Biochemist: How does a small helical protein grip a surface that mixes threonine hydroxyls, exposed backbone, hydrophobic patches and charge? Any polar group it buries needs a partner to replace water. The target is PTS sugar transporter subunit IIB from Lactobacillales.

Target sequence: MKKILVMCGTGIATSTVVANRIKEYLNKQGLGNNVSISHASISEKMSSLDDYDIILSTTVVPAGIKDKVISAVPLLTGVNAEQVYQEIAKRVKEQ

Starting minibinder, 80 residues: SSSDSETDEVLKVLVAEVKEFIGNDKAQEQFIKNFGKPIYVEALRQYRDLLKELMDKSSSDNKEAEEAYKMLEEKIKKYS

Modelled complex:
């Protein structure tokens, strides 16, 4: 079971859209039962990032955590989204 | 097209997030307290650029999106 976190500035609007799109994609790949997807504001979850296996954000993040966070902007806009979806699926399949 | 309908839906969601982010003093203060003013301004610029991208892809006028865009520009000038 992989734990996925999607963050945005408020934790409500754009992170919810992205979380739903990731779930839909993973379900189509037969991976839906292998994941737990949460969404939150970046302010709420900054101290808890190590609790998650895959972390995405629709908004900018501090430089100190950029290495840990995948930009979710492509999943929101649809531009280059497939590369991001495939990276997520790859990490979901990893031991 | 279905692509246009999806863009309009995402635009609506982004507008709601922008309005909540810049229209809620408590949310702004907490973000600035946690991450600092430079990161806050960078987030405003990202929201503005993303909003513009979706507005350009949309086939229909969206007064609320145009309004949110103007509000973002004003905030960026104020904090820059």
């Amino acid at each position: 079971m992989k734990k996925i976190l999607v963050m945005c500035g408020t934790g409500i609007a754009t992170s919810t859209v992205v979380a739903n799109r990731i779930k839909e994609y993973l379900n189509k790949q037969g991976l839906g039962n292998n994941v737990s997807i949460s969404h939150a504001s970046i302010s709420e979850k900054m101290s808890s990032l190590d609790d998650y296996d895959i972390i995405l954000s629709t908004t900018v993040v501090p430089a100190g955590i950029k290495d840990k966070v995948i930009s979710a902007v492509p999943l929101l806009t649809g531009v280059n989204a497939e590369q991001v979806y495939q990276e997520i699926a790859k990490r979901v399949k990893e031991q | 097209s279905s692509s246009d309908s999806e863009t309009d839906e995402v635009l609506k969601v982004l507008v709601a997030e922008v309005k909540e982010f810049i229209g809620n003093d408590k949310a702004q203060e907490q973000f600035i307290k946690n991450f600092g003013k430079p990161i806050y301004v960078e987030a405003l610029r990202q929201y503005r650029d993303l909003l513009k991208e979706l507005m350009d892809k949309s086939s229909s006028d969206n007064k609320e999106a145009e309004e949110a865009y103007k509000m973002l520009e004003e905030k960026i000038k104020k904090y820059s």

Structural biologist: The structures and their effects on binding are all predictions, presumably reasonable, but nothing here is measured.

Biochemist: The first variant is E6K/V10T/A43V. In the binder, Glu6 forms a salt bridge with target Arg21, Val10 rests on target Leu76, and Ala43 grazes target Thr59 and Val60.

Structural biologist: It ranks far better and becomes the incumbent. Lys6 makes a backbone hydrogen bond with Arg21, while binder Glu9 takes over the salt bridge. The new Thr10 hydrogen-bonds to Arg21 and still meets Leu76, and Val43 fits against Thr59 and Val60. Binder Leu14 and Tyr47 also gain contacts. No single mutation can take the credit.

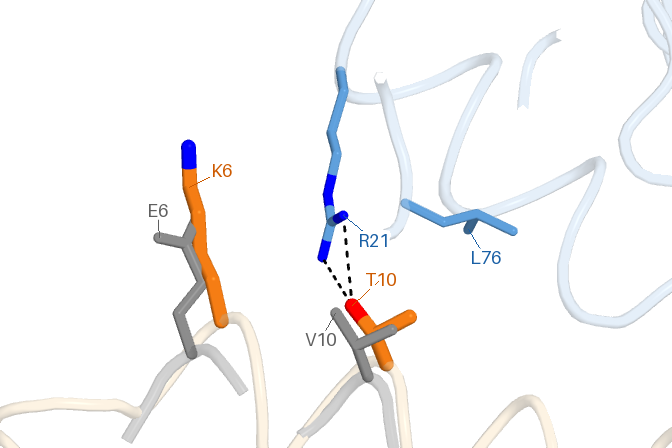
V10T and E6K near Arg21 and Leu76, with old side chains gray, new ones orange and target residues blue. In every panel, a dashed line is a polar contact in that particular model; some don't hold up in repeat predictions, and the text doesn't count them.

Biochemist: What about N34V? Binder Asn34, in helix 2, brushes target Ser43.

Structural biologist: The ranking hardly moves, so the incumbent stays. Val34 has no lasting target contact, suggesting a peripheral position.

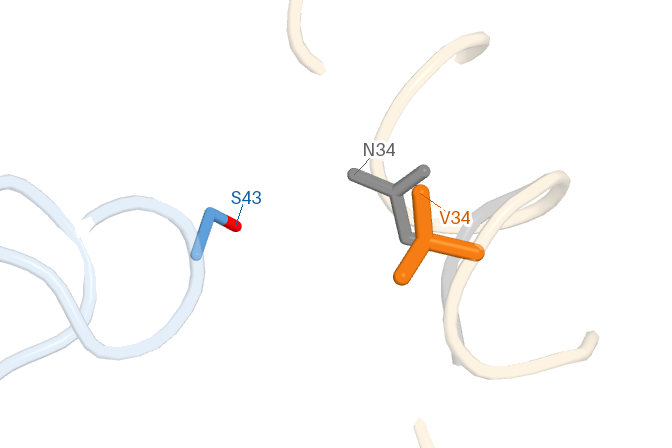
N34V with target Ser43.

Biochemist: L14E replaces a leucine in binder helix 1 that lies against target Thr14.

Structural biologist: The variant underperforms badly in silico, and the model cannot place it reliably. A carboxylate probably pays too much to shed water where leucine sits comfortably.

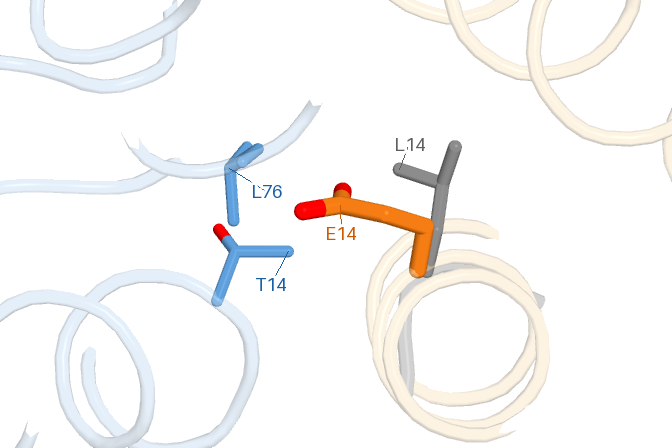
L14E laid onto the earlier pose, with target Thr14 and Leu76.

Biochemist: And E42N? Glu42, in binder helix 3, only skims target Val60.

Structural biologist: It ranks worse. Asn42 skims Val60 too, so contacts don't explain the drop. Asparagine's lower helix propensity might.

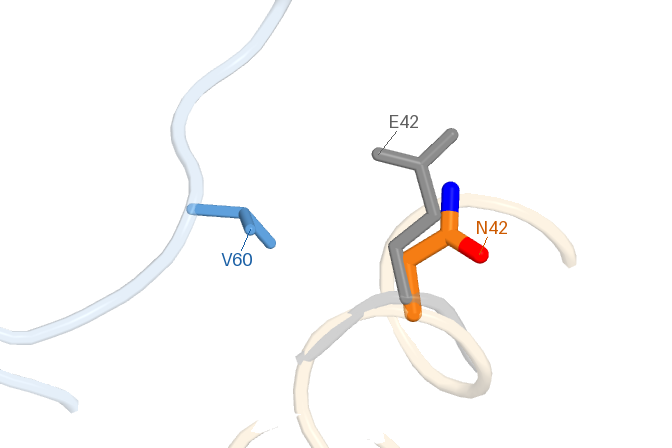
E42N beside target Val60.

Biochemist: E42D keeps the charge of that glutamate near Val60, with a shorter side chain.

Structural biologist: The modelled interface deteriorates sharply, although the faint contact remains. Charge alone evidently isn't enough, and aspartate, like asparagine, may unsettle the helix.

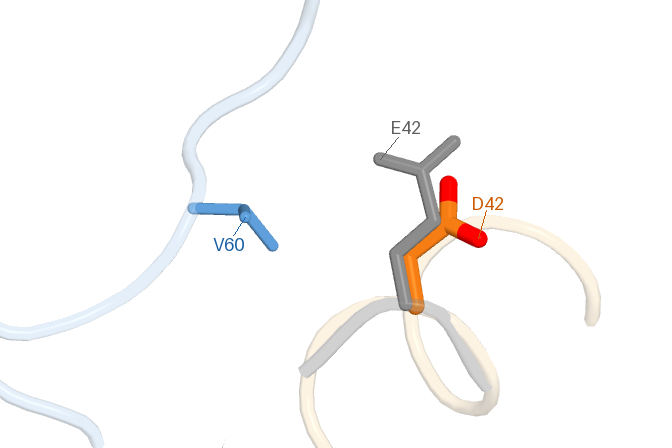
E42D beside target Val60.

Biochemist: Further along, binder Leu54 lightly touches target Leu76 and Thr77. What does L54D do?

Structural biologist: By the model, it is much less likely to bind, and no dependable pose emerges. The leucine may support the binder's own fold, or the charge may be unwelcome near Leu76.

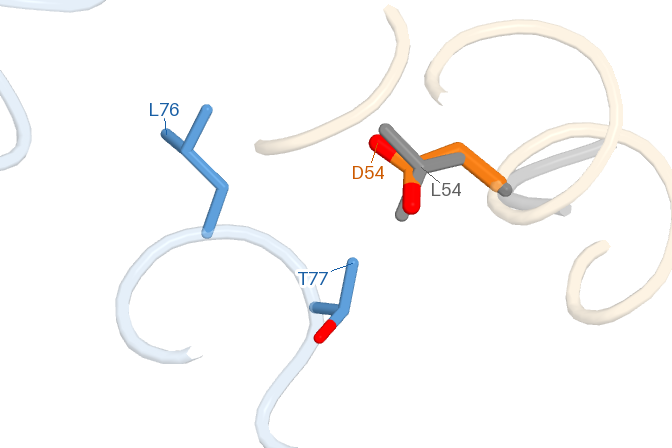
L54D laid onto the earlier pose, with target Leu76 and Thr77.

Biochemist: F21I changes the binder phenylalanine that covers target Gly9.

Structural biologist: That ranks far worse, with the docking left uncertain. Glycine leaves backbone exposed for a flat ring to lie on, which branched isoleucine presumably cannot mimic.

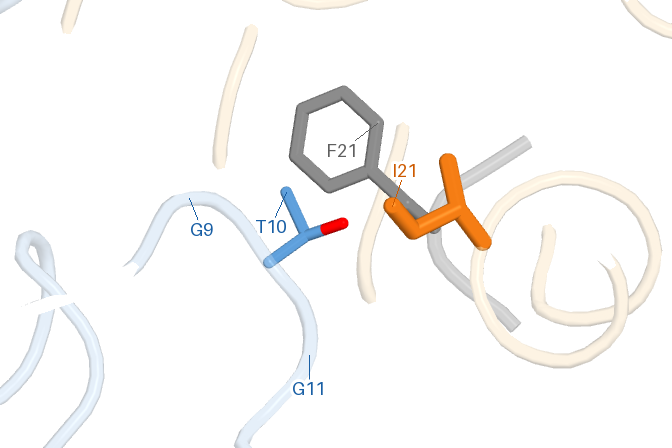
F21I with target Gly9, Thr10 and Gly11.

Biochemist: Next is F21Y/E42D/E53D. Binder Phe21 covers target Gly9, Glu42 skims target Val60, and Glu53 leans on target Thr77.

Structural biologist: It underperforms by a wide margin in silico. Tyr21 shifts to target Thr10, Asp42 and Asp53 make only glancing contact, and binder Leu14 and Glu17 lose some packing. E42D is already costly alone, so tyrosine's share is unclear.

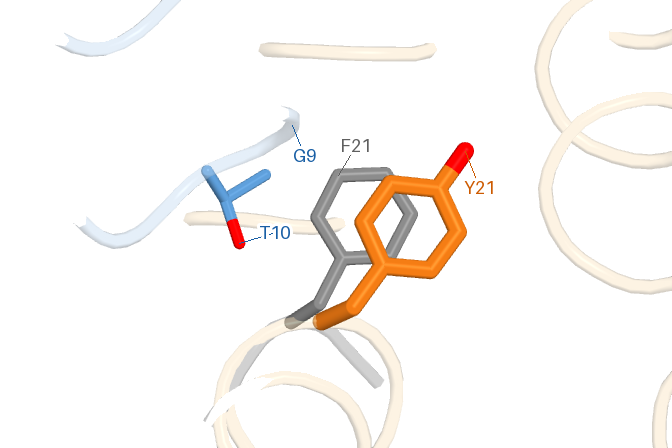
F21Y with target Gly9 and Thr10.

Biochemist: How does I39M fare? Binder Ile39, in helix 3, just reaches target Val60 and Pro62.

Structural biologist: The modelled interface improves, and this becomes the incumbent. Met39 settles across target Val60, Val61 and Pro62. Its longer, flexible chain seems to reach more of this hydrophobic loop.

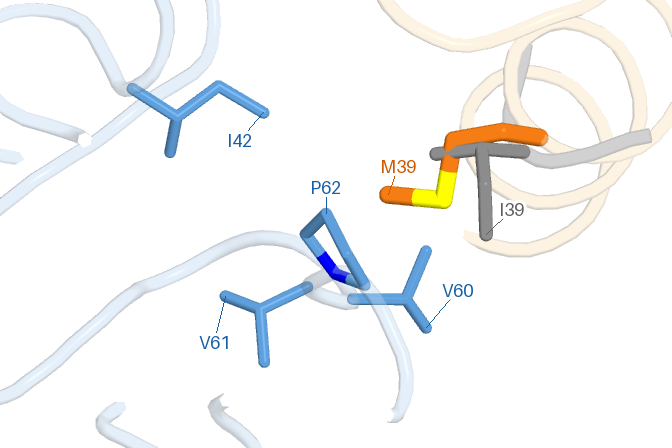
I39M with target Ile42, Val60, Val61 and Pro62.

Biochemist: E17K reverses a charge. Binder Glu17 nestles against target Cys8, Thr10, Ala13 and Thr14, hydrogen-bonding to the backbone of Gly9 and Thr14 and to the Thr14 side chain.

Structural biologist: It ranks far worse, and the model finds no convincing placement. Backbone amides at the start of a helix often cradle an anion, so this pocket probably suits a carboxylate. Lysine cannot accept those hydrogen bonds.

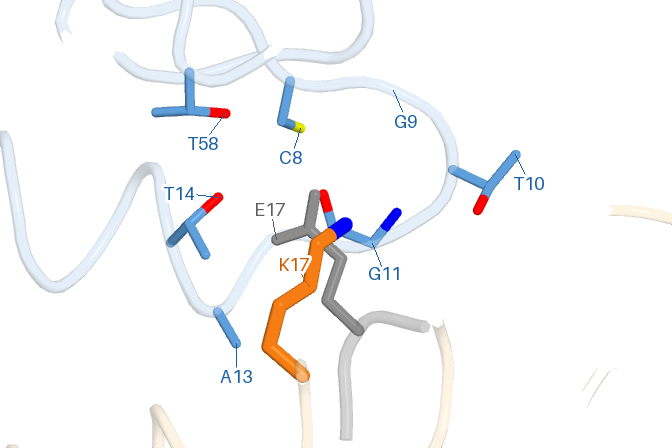
E17K with target Cys8, Gly9, Thr10, Gly11, Ala13, Thr14 and Thr58.

Biochemist: F21E puts a carboxylate nearby, replacing the binder's ring over target Gly9.

Structural biologist: The model rates it much less likely to bind. Glu21 hydrogen-bonds to target Thr10, but binder Val13 and Leu14 lose target Thr14, and Glu17 shifts away from target Cys8. The new bond apparently cannot replace the ring's fit.

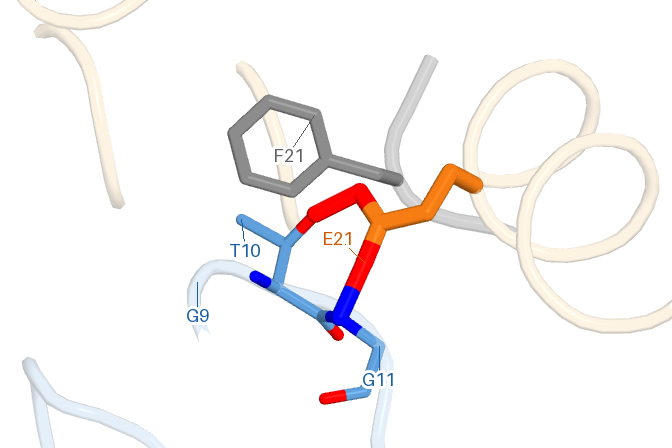
F21E with target Gly9, Thr10 and Gly11.

Biochemist: Consider E17L/M39K/L50M. Binder Glu17 occupies the polar pocket, Met39 spans target Val60 to Pro62, and Leu50 grazes target Val73, Leu76 and Thr77.

Structural biologist: This one ranks far below the incumbent and has no reliable pose. Leucine cannot supply the pocket's hydrogen bonds, and lysine brings charge to a hydrophobic patch. Either could be responsible, and L50M cannot be judged separately.

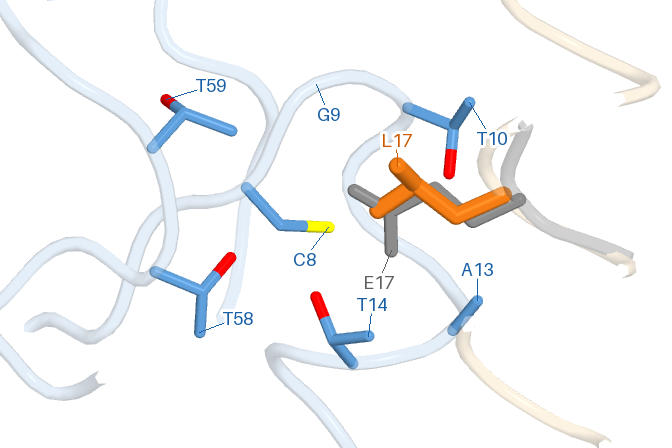
E17L laid onto the earlier pose, with target Cys8, Gly9, Thr10, Ala13, Thr14, Thr58 and Thr59.

Biochemist: E17Q/F21Q/M39Y alters the binder's pocket glutamate, its ring on target Gly9, and its methionine on the target's Val60 loop.

Structural biologist: The modelled interface deteriorates greatly. Yet Gln17 hydrogen-bonds to the target backbone at Gly11, Ala13 and Thr14, Gln21 to target Thr10, and Tyr39 to the Val60 backbone. Binder Leu14, Glu20 and Val43 lose packing. Neutral hydrogen bonds may be poor substitutes for the charge and ring, though the causes are entangled.

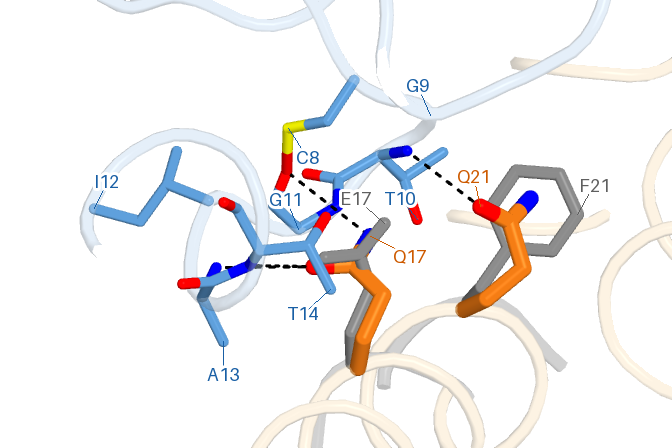
E17Q and F21Q with the target stretch from Cys8 to Thr14.

Biochemist: What of N24S/E42A/V43N? Binder Asn24, in a loop, has no regular target contact, Glu42 skims target Val60, and Val43 rests on target Thr59 and Val60.

Structural biologist: It ranks about level, leaving the incumbent in place. Ser24 stays clear of the target, Ala42 meets Val60, and Asn43 bonds to the Val60 backbone. Binder Gln46 trades that backbone for target Thr58's, and Tyr47 loses its bond to target Gly9. Gains and losses may cancel. Alanine being tolerated here fits the idea that position 42 needs a good helix former.

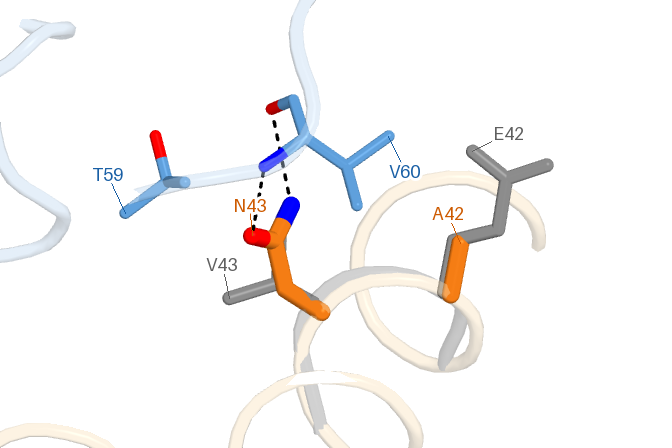
V43N and E42A with target Thr59 and Val60.

Biochemist: Q46N shortens a binder glutamine that lies against target Thr59 and Val60 and hydrogen-bonds to the Val60 backbone.

Structural biologist: There is little change in silico, and the mutation isn't kept. Asn46 retains only the Val60 packing, and binder Val43 loses Thr59. That hydrogen bond therefore looks dispensable.

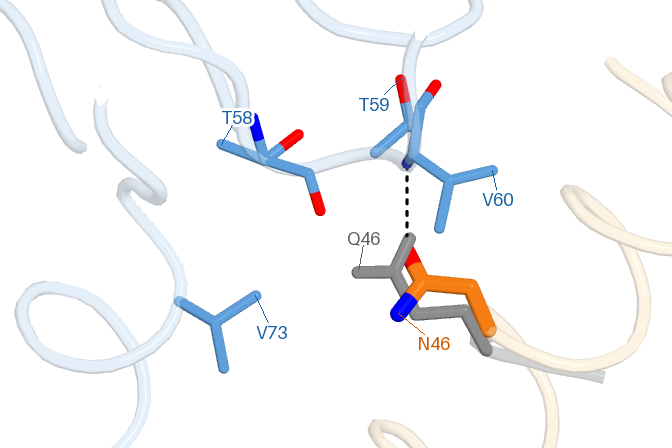
Q46N with target Thr58, Thr59, Val60 and Val73.

Biochemist: V13A trims binder Val13, which sits against target Ala13, Thr14 and Val17.

Structural biologist: It outperforms the incumbent in silico and replaces it. The alanine keeps target Ala13 and Thr14 but gives up Val17, while binder Thr10 gains a hydrogen bond to the target's Leu76 backbone. A smaller side chain may let the helix seat more closely.

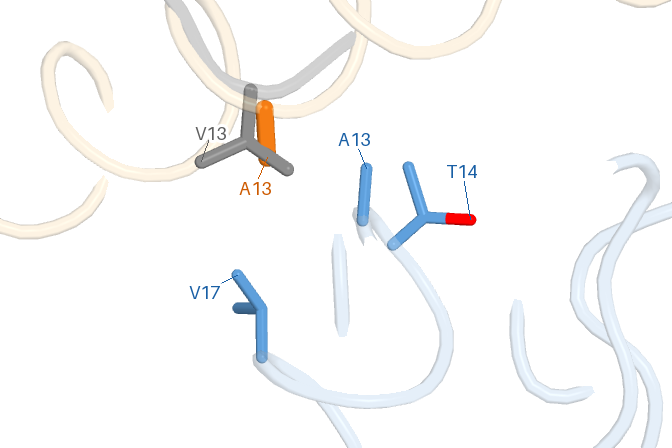
V13A with target Ala13, Thr14 and Val17.

Biochemist: Which design is best overall?

Structural biologist: That last variant, carrying E6K/V10T/V13A/I39M/A43V. It ranks far better than the start, and its interface is predicted with confidence.

Final sequence: SSSDSKTDETLKALVAEVKEFIGNDKAQEQFIKNFGKPMYVEVLRQYRDLLKELMDKSSSDNKEAEEAYKMLEEKIKKYS

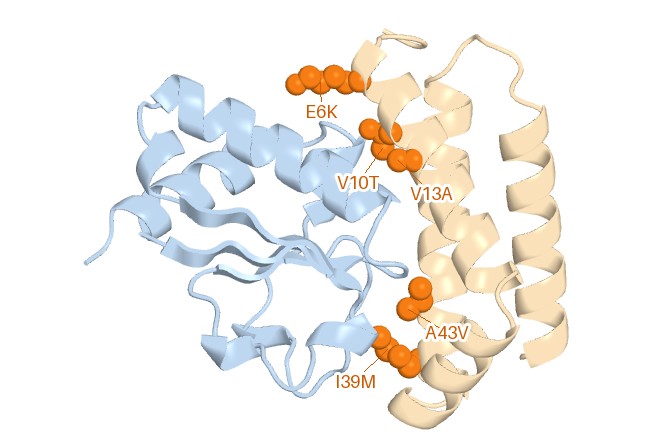
The final complex, with the target pale blue, the binder pale orange and side chains changed from the start as orange spheres.

Biochemist: So what does this target want from a binder?

Structural biologist: The predictions favor a carboxylate at binder position 17, bonded into the target's Gly9 to Thr14 pocket. Around it they favor a flat phenylalanine at 21, a hydrophobic leucine at 14 and a small alanine at 13. A long, flexible hydrophobe at 39 covers the target's Val60 to Pro62 loop, beside binder Phe35, which contacts target Ile42, Met46 and Pro62 but is never varied. Binder Glu9 and Thr10 give target Arg21 polar partners, although Thr10, Lys6 and Val43 are supported only as a group.

Binder positions 34 and 46 tolerate the substitutions tried, and 24 and 43 may be forgiving too. The predictions argue against acids at 14, 21 or 54, isoleucine at 21, lysine at 17, and asparagine or aspartate at 42. They also caution against trading well-fitted packing for new hydrogen bonds.